Shaping a minibinder against a GyrI-like domain

The surface that the binder covered had two main parts: an exposed strand edge, with backbone groups available for pairing, and a neighboring helix bearing both nonpolar and charged side chains. It belonged to a GyrI-like small molecule binding domain-containing protein from Comamonadaceae.

The target sequence: MGRPPAKSVPMACLTIGHYDYLMPAAKAIKVAELMQDAFNCTRSFGDHDYVYEVQPEQPRVSFSLVRPNQVRMPDAEPTRQPAKPRLLK

The starting minibinder, 93 residues long: QRLSLFRRMSRREARRLIRAFRKVVERRFPGMSIEEIIEAFRRMSNEEKAEVLQEIAEEDPRVQIEFDLSNRMSLRAAILLFFAVLLRRAAQQ

Predicted structure:
């Protein structure tokens, strides 16, 4: 019997701005590297088209290594009577 | 801007991290000099670096490994610096 799948891939929480993304740690390293070329900006509609105003602050990026026992997966059940779709909501 | 986790860590937290790191290094690189180990870290892929971080975390569940990247240093470079600082600290003990 091989290793359990959950133990074979290091995981990380990559935080970009105010959002957290759980992913393989090697991929988080790559994504964080790509963020070095990014700018914070705000988008607004100017006279004729969108304007992307670059902000002085750099994108906030942080990386936290995550242990397998820190991860909780959502319930596996796809829908309950198909939330009918959710539309019944 | 913080490049080093040791600036924000208590002495107890730092000792746990250094101890965990030493166990991983002794296991992975028995008999190697500090210079040889640093070069080995430098050659690691992202996957290999991630595996080392995982092994450190597995040695002590109280150890937290986190990087803030607000000074444009790449995470790859920050992890290498992290390994180098820990290796130097472990050798001083």

Every structure and binding outcome here was a computational prediction, and none was measured.

At the start, binder I65, F67 and L69 paired backbone to backbone with target L65, F63 and V61. The binder's fourth helix lay across target P10, A26 and L65, the following loop hydrogen-bonded to target R67, and the fifth helix met target I29, A32 and E33. At each step, a script edited the working design, meaning the best binder so far.

Step 1. The edits were A57→V, V63→K and L75→F. The backbones of A57 and V63 had bonded to target R67, while L75 rested against target I29, A32 and F63. The variant ranked far worse than the start and was dropped. It could not be placed reliably on the target, so no contacts were available to explain the result.

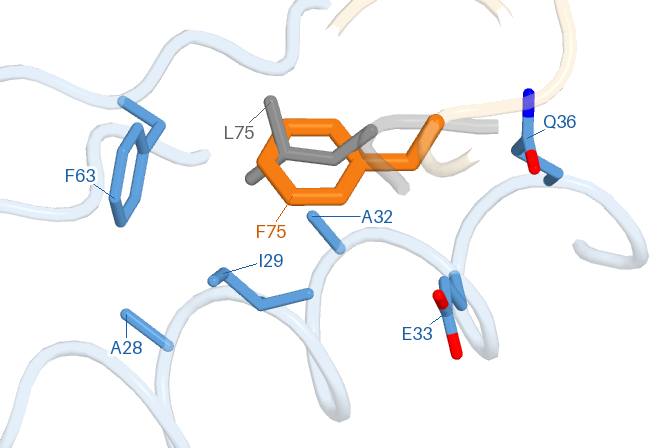
L75→F, with the old side chain in gray, the new one in orange, and target residues including I29, A32 and F63 in blue. Only one of the repeated predictions is pictured each time, with dashes for its possible hydrogen bonds; the discussion ignores those that don't recur across predictions.

Step 2. A57→I enlarged a residue that had met target R67 through its backbone, and R76→T replaced the salt-bridge partner of target E33. Predicted affinity was higher, and both edits entered the working design. I57 kept the backbone bond and now leaned on target L65 and R67, while T76 hydrogen-bonded to E33. The added nonpolar contact plausibly helped, although neither edit was tested alone.

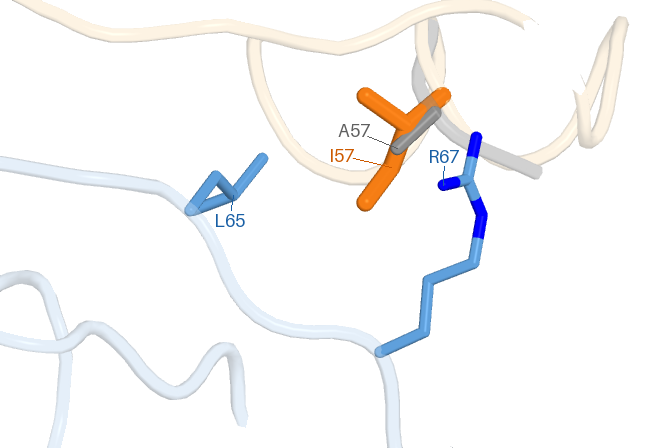
A57→I beside target L65 and R67.

Step 3. R62→Q changed a loop residue that grazed target R67, and F67→L replaced the ring lying against target F63. This design ranked worse. Q62 remained peripheral, while L67 kept the strand pairing but lost the side-chain contact. The binder's fifth helix also shed some packing. Leucine may have filled the space beside F63 less well than an aromatic ring.

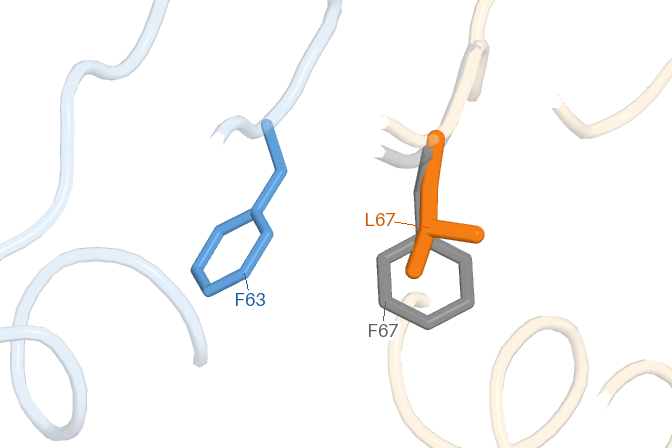
F67→L next to target F63.

Step 4. N46→F, Q54→R and L69→N came together. On the target, N46 had touched A26 and I29, Q54 had touched P10, and L69 had paired with V61. Predicted affinity was lower. Yet F46 additionally reached target K30, and R54 and N69 made new hydrogen bonds to the target backbone. Possible costs were the positive charge of R54 near target K7 and a polar amide against nonpolar V61.

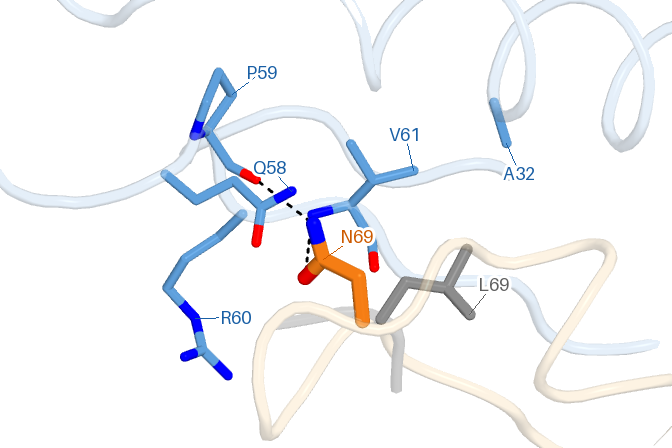
L69→N near target P59, R60 and V61.

Step 5. In the fourth helix, L53→A shortened a side chain that touched target F63 and L65, and E58→L changed one with no regular partner. The pair ranked far worse. A53 reached only L65, and L58 merely brushed target R67 and P68. Alanine may have left a hollow, while the new leucine probably gained little burial at the interface.

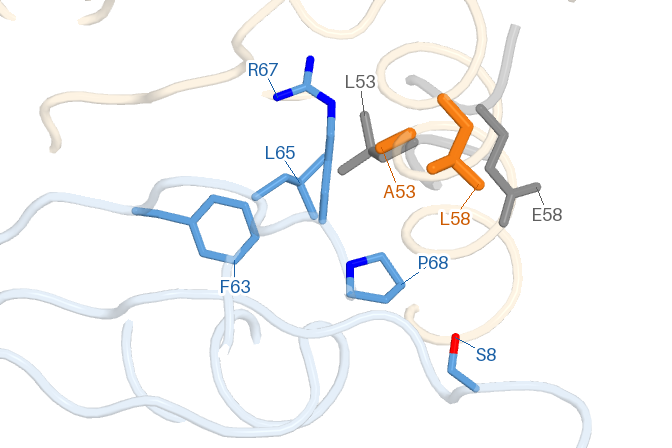
L53→A and E58→L with target F63, L65, R67 and P68.

Step 6. This step combined E51→Q, N71→Q and L75→R. E51 had rested on target P10, N71 had no lasting contact, and L75 sat among target I29, A32 and F63. The result ranked worse. Q51 hardly reached P10, and neither Q71 nor R75 engaged the target consistently. A long, charged side chain probably suited the leucine's nonpolar patch poorly.

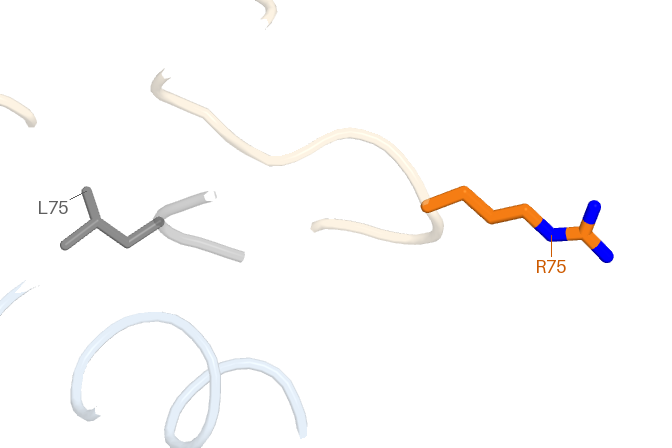
L75→R, with the old binder laid onto the new pose and no target residue near enough to draw.

Step 7. F67→I altered the strand residue facing target F63, and M73→R altered a loop residue that skimmed target Q36. Predicted affinity was far lower. I67 still paired with and touched F63, and R73 still skimmed Q36, so the contacts did not explain the drop.

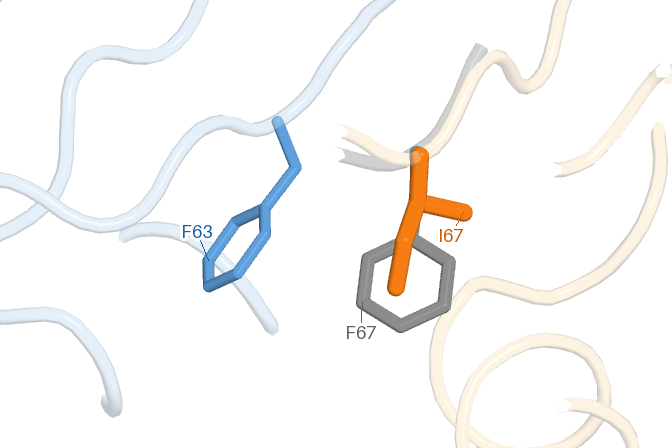
F67→I opposite target F63.

Step 8. The edits were E47→H, L75→V and T76→A. On the target, E47 had touched A26, L75 had covered I29, A32 and F63, and T76 had bonded to E33. The ranking was about the same, and the working design stayed. H47 only grazed A26, V75 settled against A32 and E33, and A76 lost its contact. The threonine's hydrogen bond therefore seemed dispensable in this combination.

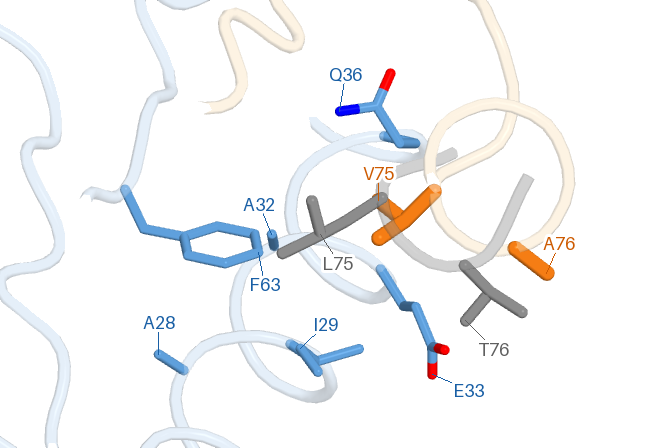
L75→V and T76→A near target I29, A32, E33 and F63.

Step 9. R72→G removed a side chain resting on target Q58, and T76→R put the original arginine back opposite target E33. Predicted affinity was essentially unchanged, and neither edit was kept. G72 retained a backbone bond to target Q36, and the salt bridge to E33 returned. Unless the edits offset each other, that glutamate accepted a charged or a neutral partner about equally.

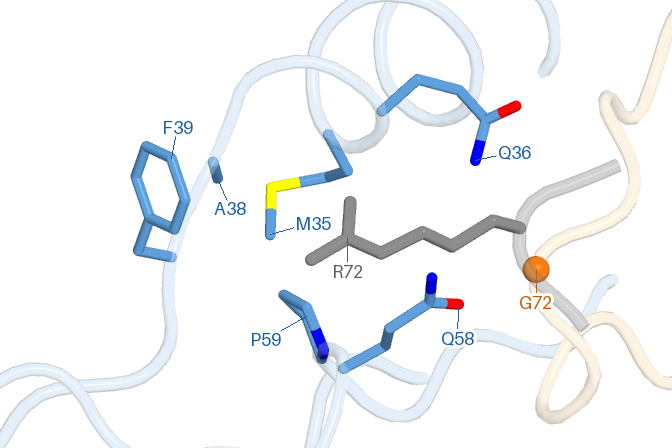
R72→G near target Q36, A38 and Q58.

Step 10. N46→T changed a helix residue touching target A26 and I29, and P61→T changed a loop residue whose backbone bonded to target R67. The variant ranked worse. Both threonines kept those contacts, and T61 also pressed against R67, but binder I57 lost its bond to R67 and binder A50 left target A25. Losing the rigid proline, or adding a branched residue at 46, may have shifted the fourth helix.

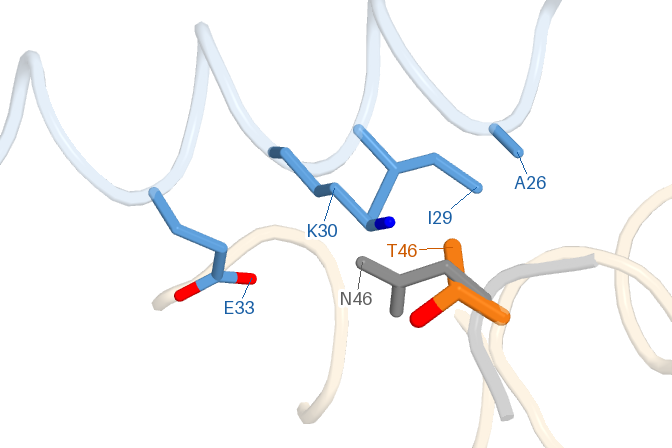
N46→T beside target A26, I29 and K30.

Step 11. E47→K, F67→R and L69→V replaced the binder's partners for target A26, F63 and V61, respectively. Together they ranked far worse. R67 and V69 preserved both pairing and side-chain contact, but K47 scarcely met A26, and the fourth helix lost other packing. Placing a charge against target F63 may have been costly, though the three effects could not be separated.

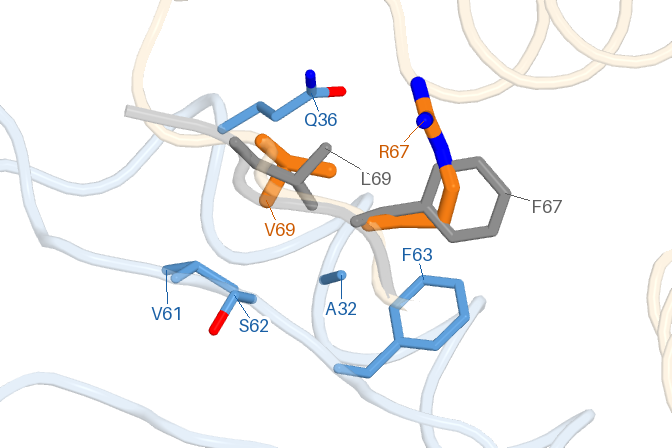
L69→V and F67→R along target V61, S62 and F63.

Step 12. A50→Y enlarged a residue tucked against target P10, A25 and A26, while L75→I reshaped the one on target I29, A32 and F63. Predicted affinity came out far lower. Y50 reached target I29, F63 and L65 and bonded to the backbone of target M11, and I75 traded A32 for E33. Binder N46 and E47 both lost their packing on A26, suggesting that the tyrosine wedged their helix away despite its own new contacts.

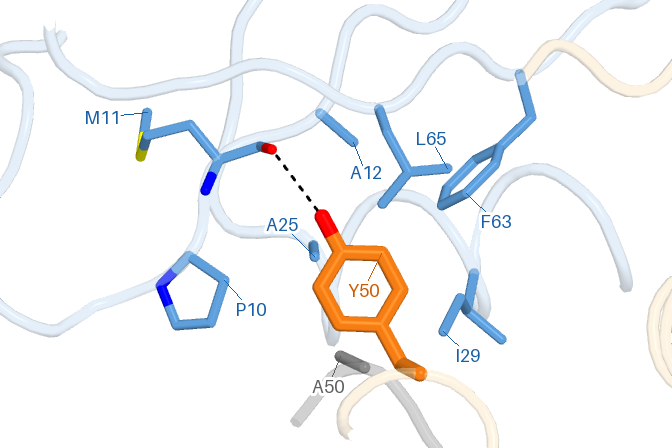
A50→Y among target P10, M11, A25, I29, F63 and L65.

Step 13. V63→Y, E66→S and F67→Q fell in and near the binder's strand. V63 had bonded through its backbone to target R67, while E66 and F67 lay against target S64 and F63. This design ranked far worse. The backbone bonds survived and S66 still touched S64, but Q67 no longer packed against F63, and binder L53 lost target F63 and L65. The nonpolar cluster beside the strand had apparently loosened.

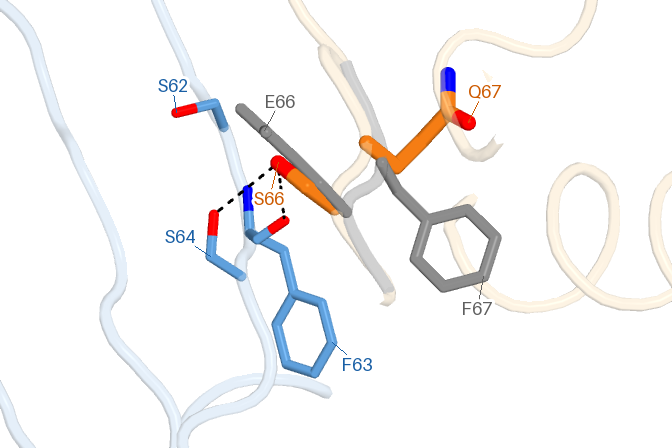
F67→Q and E66→S across from target S62, F63 and S64.

Step 14. E51→D and E66→D shortened two acidic side chains that had touched target P10 and S64. The ranking hardly moved, and the edits were set aside. D51 made only glancing contact with P10, while D66 hydrogen-bonded to S64. With charge preserved, side-chain length seemed to matter little here.

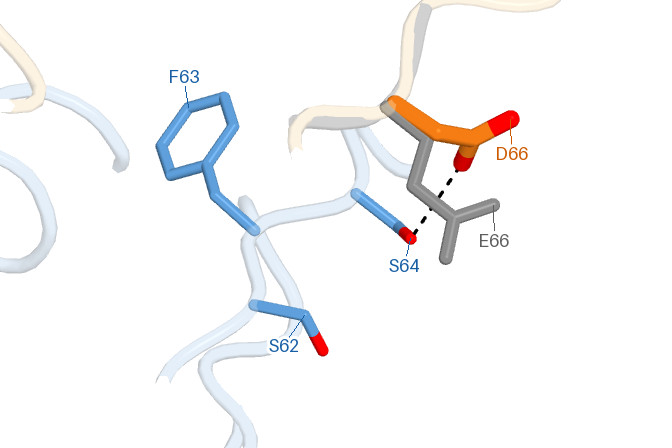
E66→D beside target S62, F63 and S64.

Step 15. The edits were I18→T, N71→G and L75→A. Of the old residues, only L75 had steady target partners: I29, A32 and F63. The variant ranked better and became the working design. A75 sat against target A32 and E33, bonding to E33 through its backbone. G71 grazed target Q58, and T18 stayed off the interface. Binder S70 gained backbone pairing with target V61, and binder L69 reached target F63 as binder L53 left it. A small helix residue and a flexible glycine may together have let the loop settle closer.

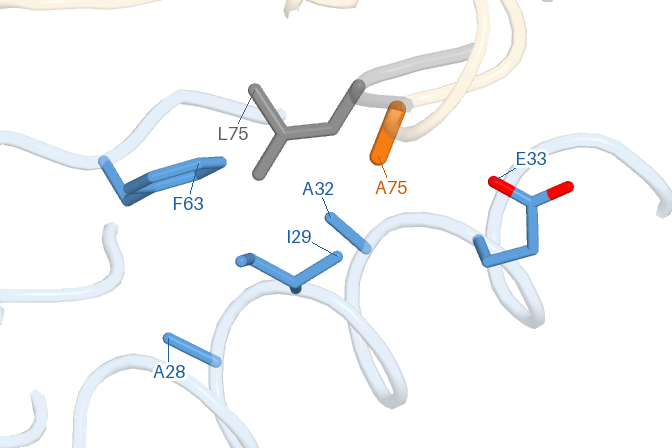
L75→A near target I29, A32, E33 and F63.

Step 16. R27→E reversed a charge with no steady target partner, and E47→Q neutralized the residue against target A26. Predicted affinity was about level with the new working design, which was retained. E27 stayed out of contact and Q47 still touched A26, suggesting that this contact did not need a negative charge.

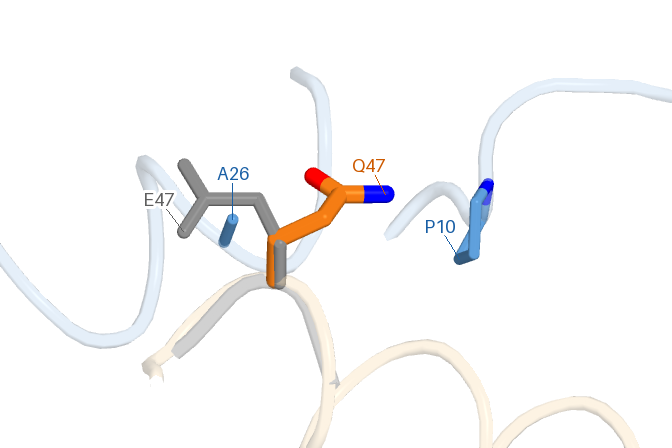
E47→Q with target P10 and A26.

Step 17. L69→I changed the residue against target V61 and F63, and R72→N replaced a side chain bonded to the backbone of target Q36 and A38. The design ranked about the same and was not adopted. I69 kept the leucine's contacts and N72 disengaged, while a side-chain bond to target E33 passed from binder S74 to T76. The arginine's bonds apparently added little.

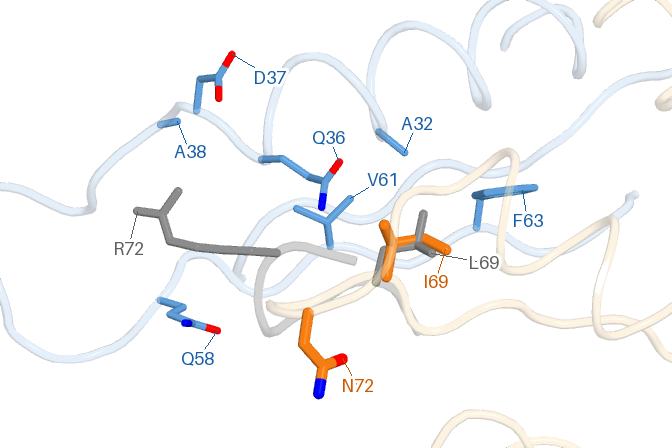
L69→I and R72→N near target Q36, A38, V61 and F63.

The best design overall came from step 15 and carried I18→T, A57→I, N71→G, L75→A and R76→T. It ranked better than the start, and its interface was predicted with confidence.

Its sequence: QRLSLFRRMSRREARRLTRAFRKVVERRFPGMSIEEIIEAFRRMSNEEKAEVLQEIIEEDPRVQIEFDLSGRMSATAAILLFFAVLLRRAAQQ

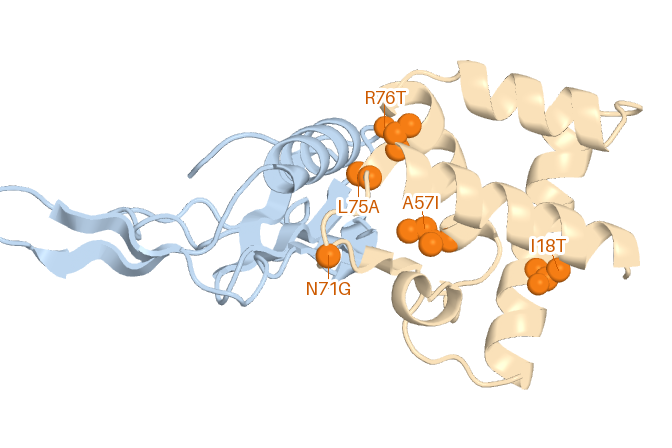
The whole final complex, with the target in pale blue, the binder in pale orange, and side chains that differ from the start as orange spheres.

What, then, did this target want? The predictions favored a binder that paired with the exposed strand, using I65, F67, L69 and S70 against target L65, F63 and V61, with nonpolar side chains at the first three positions. Phenylalanine appeared preferred at binder position 67, since every design replacing it ranked worse, though each carried other edits. Position 69 accepted leucine or isoleucine.

Along the binder's fourth helix, the favored pattern was asparagine at 46, a small alanine at 50, leucine at 53 and isoleucine at 57, followed by a loop offering its backbone to target R67. Against target A32 and E33, the best-ranked arrangement had alanine at binder position 75, with glycine at 71 in the preceding loop. Binder positions 72 and 76 tolerated varied side chains.

The predictions disfavored designs with a bulky ring at 50 or 75, a shortened side chain at 53, or charged or polar replacements at 67, 69 or 75. Because edits always came in groups, these preferences remained inferences, but extra contacts alone were clearly no guarantee of higher predicted affinity.